Fitting a Minibinder to a Helical Surface of a Recombinase

The binder covers a largely helical surface of a recombinase family protein from Alphaproteobacteria. Along one target helix, nonpolar side chains lead to a tryptophan and then to a cluster of glutamates, with more nonpolar residues lying alongside. Every structure and binding effect described here is computed by a predictive model, and none is measured.

Target sequence: MTGALVGYARTSSAEQRAGLEAQVAELQTAGATKVFQEHVSSVDAQRPQLRAALDWVRDGDTFIVTKPDRLARSVTDLLRIVEDLKARNVTLRIMSMGVDTSTATGVLILQVLGAVSQWEREIMLERQRAGIAKAKAEGRYRGRAPTARAKTPEVLRLKAEGQTVAQIAQSVGISRASVYRAFVEAGA

Starting 66-residue minibinder: MSEKDEKRLKELLTELLEAAKERREYRRKNPFSADPEKTKRIDEKMVEKGRALAKDTKEILPELYQ

In silico complex, binder last:
């Protein structure tokens, strides 16, 4: 018995409902017999229909989306979903990329994408560290969320030296909330 | 994608992963970067292999960049 072809469609606040209908039609033309759909704003972290679709698919099913940004907002999140579906013996198809994880070529494409993305991230972090050091010397630096994550080793070092959360926040140039988040991420 | 292109991407991917593994192992054994010239060579190798893979990926799989 052939597994089901299950689609997922999503629009952001920047897209119209007509775009969602077009996605659903495209997925149905590709053979999807069940399509989960939702309109999720750019600030909404929860995607209940995506969760429902992922809970619905079973061993042997195929999960299909029109574009990778319907499924994930980052390559890291995309590859996490790919690995989850693979572990459950569910094929992923991404129409715009010509990706089908049941084929060696589809797997290679995703592996290449992951490797390039990780390499770019490592280079970006090296440049960010250099820019932070220069900006701090020139007095232009201001703390930001990506910078707060990069500061986790420094936050933990200062904690080990006995500094308070307020002292750490001031010394590192990030918010107290960011200091608490660094503690949580280090303990995870 | 042709068999030739697929083979080329596989080779470049393997080279990058090997360079990244070498870098990870070197840094684990040498956390304080006591040999800055070797540290630089290890880092540059990973950068070069990544650049080569990214360049050929853009040529072979342009849809990833649309």
């Amino acid at each position: 018995m052939t597994g089901a072809l299950v689609g997922y469609a999503r629009t952001s606040s920047a897209e119209q409902r007509a775009g969602l209908e077009a996605q659903v039609a495209e997925l149905q033309t590709a053979g999807a017999t069940k399509v989960f759909q939702e309109h999720v704003s750019s600030v909404d972290a929860q995607r209940p229909q995506l969760r429902a679709a992922l809970d619905w698919v079973r061993d042997g099913d195929t999960f299909i989306v029109t574009k990778p940004d319907r499924l994930a907002r980052s390559v890291t999140d995309l590859l996490r979903i790919v690995e989850d579906l693979k572990a459950r013996n569910v094929t992923l198809r991404i129409m715009s990329m010509g990706v089908d994880t049941s084929t060696a070529t589809g797997v290679l494409i995703l592996q290449v994408l992951g490797a390039v993305s990780q390499w770019e991230r490592e280079i970006m972090l090296e440049r960010q560290r250099a820019g932070i050091a220069k900006a701090k010397a020139e007095g232009r630096y201001r703390g930001r969320a990506p910078t707060a994550r990069a500061k986790t080793p420094e936050v933990l070092r200062l904690k080990a030296e006995g500094q308070t959360v307020a002292q750490i926040a001031q010394s590192v140039g990030i918010s107290r909330a960011s200091v608490y988040r660094a503690f949580v991420e280090a303990g995870a | 994608m042709s068999e030739k292109d697929e083979k080329r991407l596989k080779e470049l991917l393997t080279e990058l992963l090997e360079a990244a593994k070498e870098r990870r192992e070197y840094r684990r054994k040498n956390p304080f970067s006591a040999d800055p010239e070797k540290t630089k060579r290890i880092d540059e190798k990973m950068v070069e292999k990544g650049r080569a893979l990214a360049k050929d990926t853009k040529e072979i799989l342009p849809e990833l960049y649309q």

On the binder's first helix, E6 hydrogen bonds to target T105, while K10, L13 and L16 follow the target from L108 to W119. Binder R23 forms salt bridges with target E122 and E126. The second helix covers target V112, V116 and W119, and the closing loop reaches M97 and I109. Each trial makes replacements in the best binder so far, called the template, and is compared with it.

In trial 1, G50A underperforms the template in silico by a wide margin. G50, in the second helix, only grazes target W119, and the variant cannot be placed reliably on the target. Alanine usually favors a helix, so a plausible inference is that even a methyl group lacks room here.

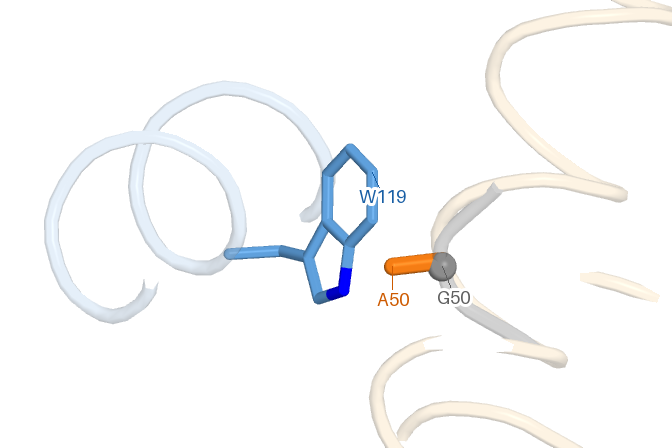
G50A beside target W119, overlaid on the earlier pose, with the old residue gray, the new one orange and the target blue. The close-ups each come from a single predicted structure, whose polar contacts are dashed; the description keeps to bonds found in a majority of the models.

Trial 2, K40E + R51N, is expected to hurt binding. In the second helix, K40 has no lasting target contact, whereas R51 lies against target W119. Shortening the arginine might cost that contact, but the variant's position is uncertain and neither replacement is isolated.

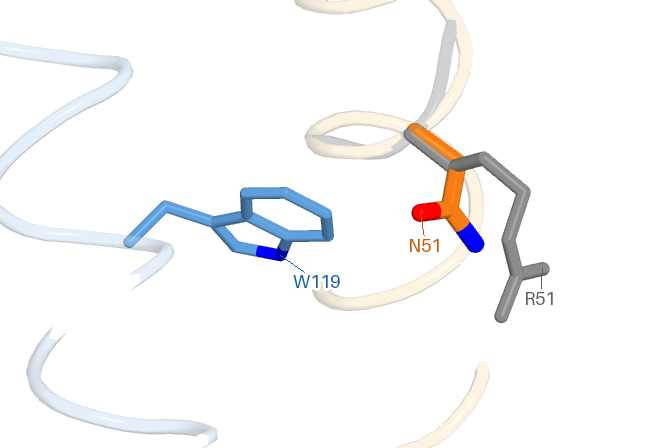
R51N and target W119, overlaid on the earlier pose.

Trial 3, G50W + T57W, is expected to hurt greatly. Binder G50 sits by target W119, and binder T57 rests on V112. With tryptophans at both sites, no convincing complex emerges, perhaps because the large rings hold the second helix away.

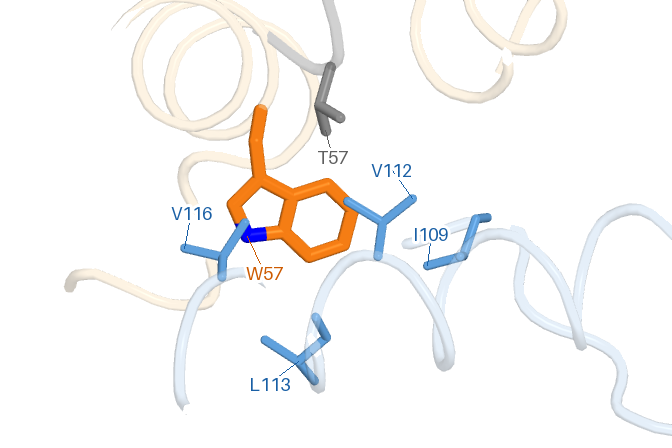
T57W among target I109, V112, L113 and V116.

In trial 4, E18K + R51N underperforms in silico. E18, in the first helix, makes no steady contact, while R51 leans on target W119, and the new arrangement is unresolved. R51N has now shared in two losses, but each also includes a charge reversal.

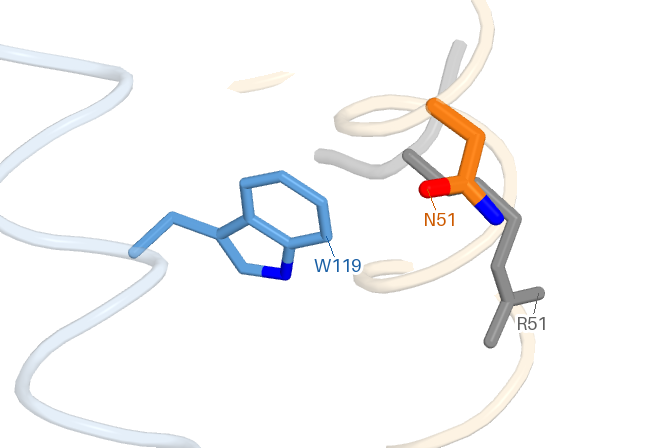
R51N next to target W119.

Trial 5, T14P, outperforms the template in silico. Neither threonine nor proline at this first-helix position holds a target contact, although binder L9 gains one with target V112. Proline often bends a helix and might reposition L9, but the contacts do not establish the cause. T14P is carried forward.

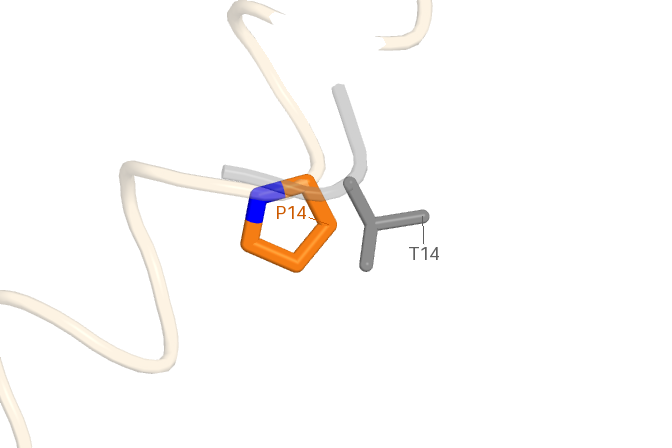
T14P, with no target residue near enough to draw.

Trial 6, R51N + L64F, leaves predicted binding about level. Binder N51 touches target W119 as the arginine does. In the loop, L64 contacts target P68, M97 and L113; the larger F64 gives up P68 and reaches V75 and L78. The replacements may be neutral or may cancel, and neither is kept.

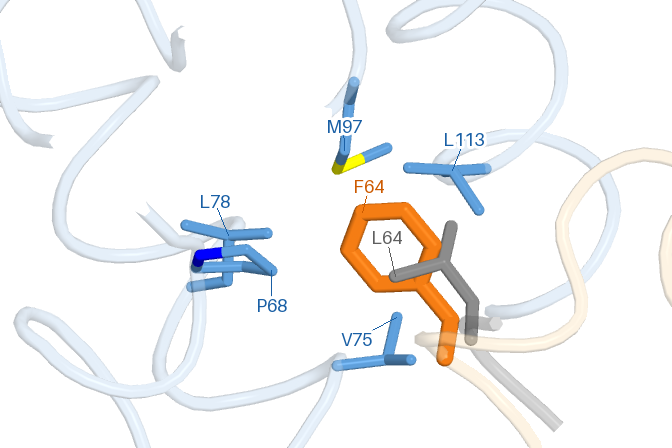
L64F among target P68, V75, L78, M97 and L113.

In trial 7, R27P + R51N underperforms badly in silico. Binder R27 only brushes target E126, binder R51 meets W119, and the variant has no dependable placement. Proline may distort the first helix near the salt bridges of R23, though its effect cannot be separated from that of R51N.

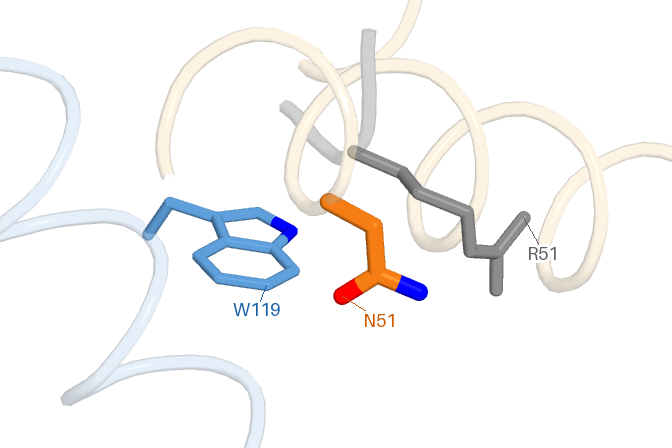
R51N shown with target W119.

Trial 8, K10G, is expected to hurt severely. Binder K10 lies against target L108, and with glycine the model finds no reliable fit. Glycine removes the side chain and makes the backbone more flexible, so it may loosen the first helix as well as losing a contact.

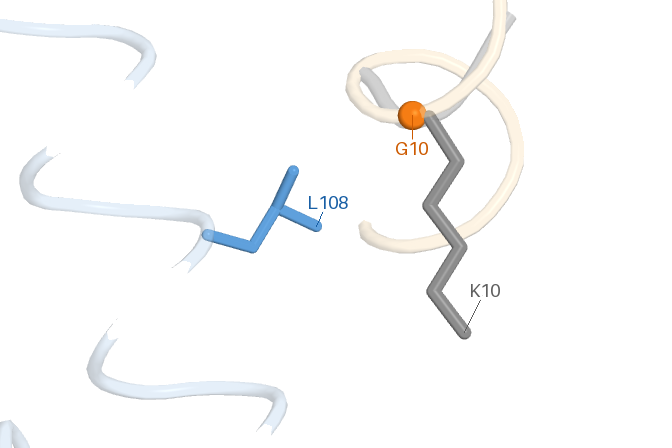
K10G by target L108, superimposed on the earlier pose.

With R23Y + R51V, trial 9 also underperforms heavily in silico. Tyrosine cannot supply the positive charge that binder R23 offers target E122 and E126, and valine has less reach toward target W119 than R51. Either could matter, but the new contacts are too uncertain to tell.

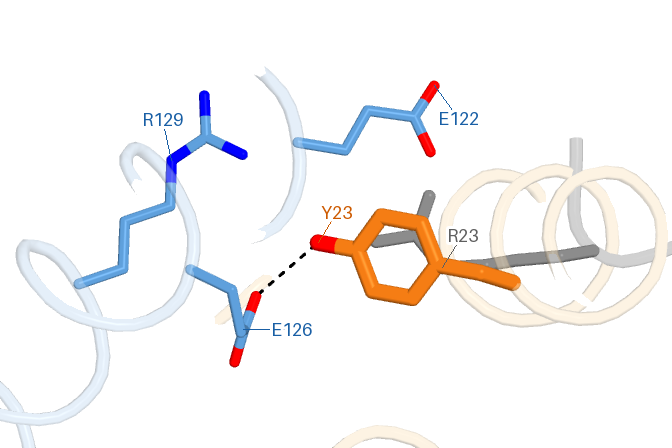
R23Y near target E122, E126 and R129.

Trial 10, L13Y + L64N, is expected to hurt substantially. Binder L13 fits against target Q111 and V112, and binder L64 against P68, M97 and L113. The variant yields no trustworthy complex. Tyrosine may crowd the first site, while polar asparagine may be a poor match for the oily second one.

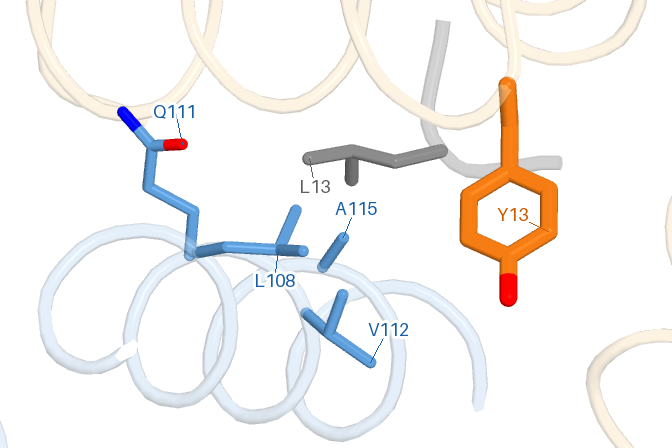
L13Y with target L108, Q111, V112 and A115, overlaid on the earlier pose.

In trial 11, L16I + L64F outperforms the template in silico. Binder position 16 keeps target A115 but trades W119 for V116, and F64 adds target L78 to the leucine's contacts. Elsewhere, binder R23 meets target I123 and binder R24 forms a salt bridge with E122. Binder M46 loses its packing and backbone hydrogen bond to target W119, binder L53 leaves V112, and binder R51 comes near the target's similarly charged R127. Fuller nonpolar packing and the new salt bridge may outweigh these costs. Both replacements enter the template, with neither earning sole credit.

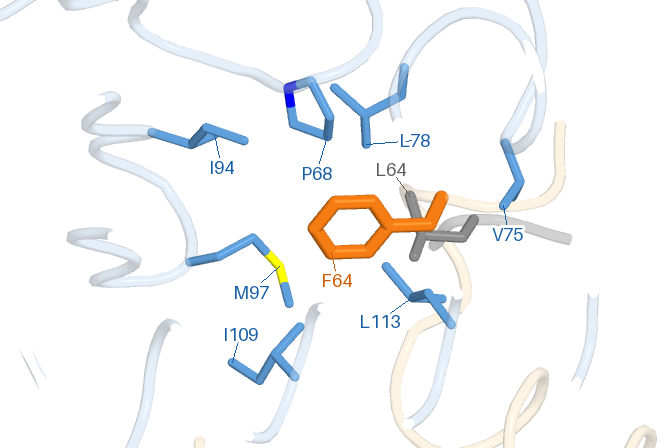
L64F surrounded by target P68, V75, L78, I94, M97, I109 and L113.

Trial 12, I16L + E44K, roughly matches the template in silico. The restored leucine returns to target W119, and K44, in the second helix, loses the glutamate's salt bridge to target R127. Meanwhile binder R23 pairs with target E122, binder M46 recovers its hydrogen bond, and binder R51 is no longer close to R127. Gains and losses may balance, and the template stands.

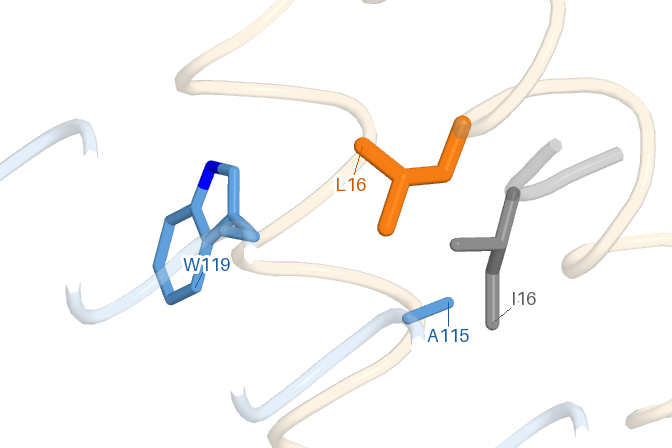
I16L with target A115 and W119, the old binder overlaid on the new pose.

Trial 13, K10T, makes little predicted difference and is not kept. Threonine only skims target L108, where lysine packs against it. That contact seems dispensable in this template, suggesting that the earlier glycine result owes more to backbone flexibility.

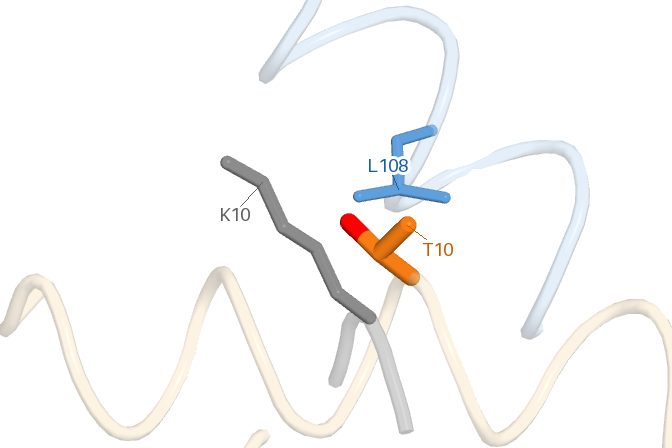
K10T beside target L108.

Trial 14, E63V, is expected to hurt. Both side chains at this loop position contact target P68 and M97, and binder F32 even gains contacts with target R129 and A130. The contacts do not explain the loss, and E63 stays.

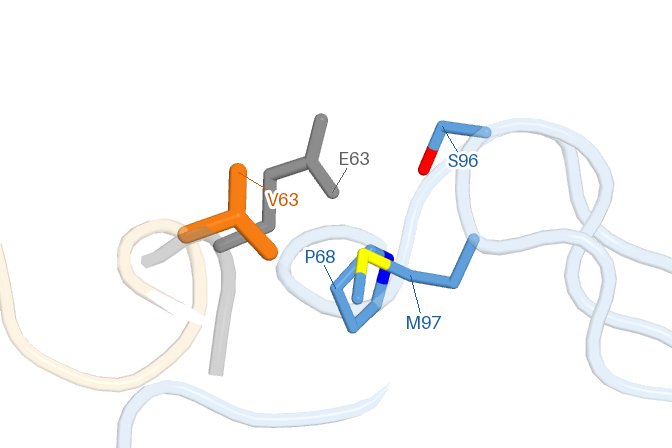
E63V near target P68, S96 and M97.

In trial 15, R51N alone outperforms the template in silico by a wide margin. Binder R51 holds a positive charge near target R127, whereas neutral N51 hydrogen bonds to target W119. Binder R23 also gains contact with W119, binder A54 takes over from I16 against V116, and binder E63 hydrogen bonds to S96. Exchanging repulsion for a hydrogen bond is a likely reason for the gain. Earlier trials pair R51N with other replacements and precede the approach to R127, which may explain why they show no benefit. R51N is kept.

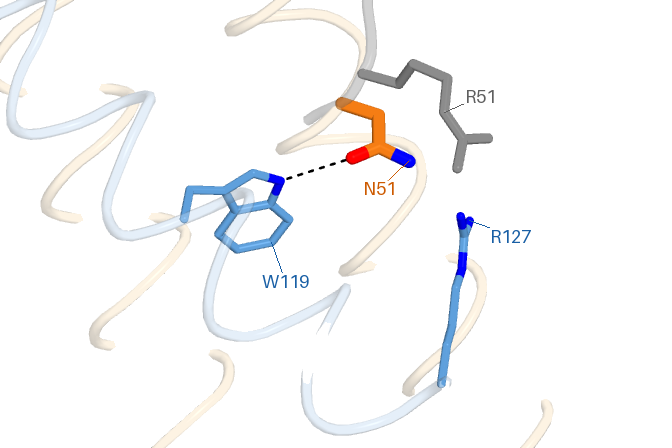
R51N with target W119 and R127.

The best design overall is T14P + L16I + R51N + L64F. It far outperforms the starting binder in silico, and its interface is predicted with confidence.

Final sequence: MSEKDEKRLKELLPEILEAAKERREYRRKNPFSADPEKTKRIDEKMVEKGNALAKDTKEILPEFYQ

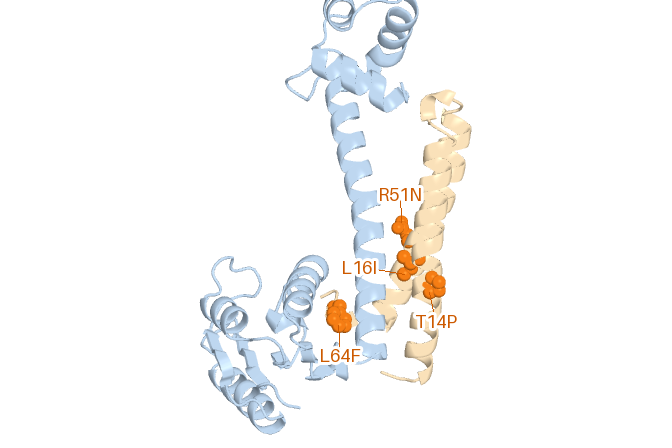
The final complex, with the target pale blue, the binder pale orange and side chains that differ from the start as orange spheres.

The predictions favor a binder that covers the target's nonpolar stretch from L108 to V116 with small or medium side chains, here L9, L13, I16, L17, A54, T57 and L61. The neighboring patch around target L78, M97 and L113 accommodates a larger nonpolar group, the binder's F64. At the acidic end, binder arginines 23, 24 and 27 supply positive charge to target E122 and E126. Binder position 51, near target W119 and R127, instead favors a neutral hydrogen bonding side chain in the final setting.

The predictions also favor keeping binder P14 and E63, for less clear reasons. They argue against enlarging G50 or placing glycine at position 10. On the weaker evidence of paired replacements, they also discourage bulky aromatics at binder positions 13 and 57, proline at 27, loss of the charge at 23, and a polar side chain at 64.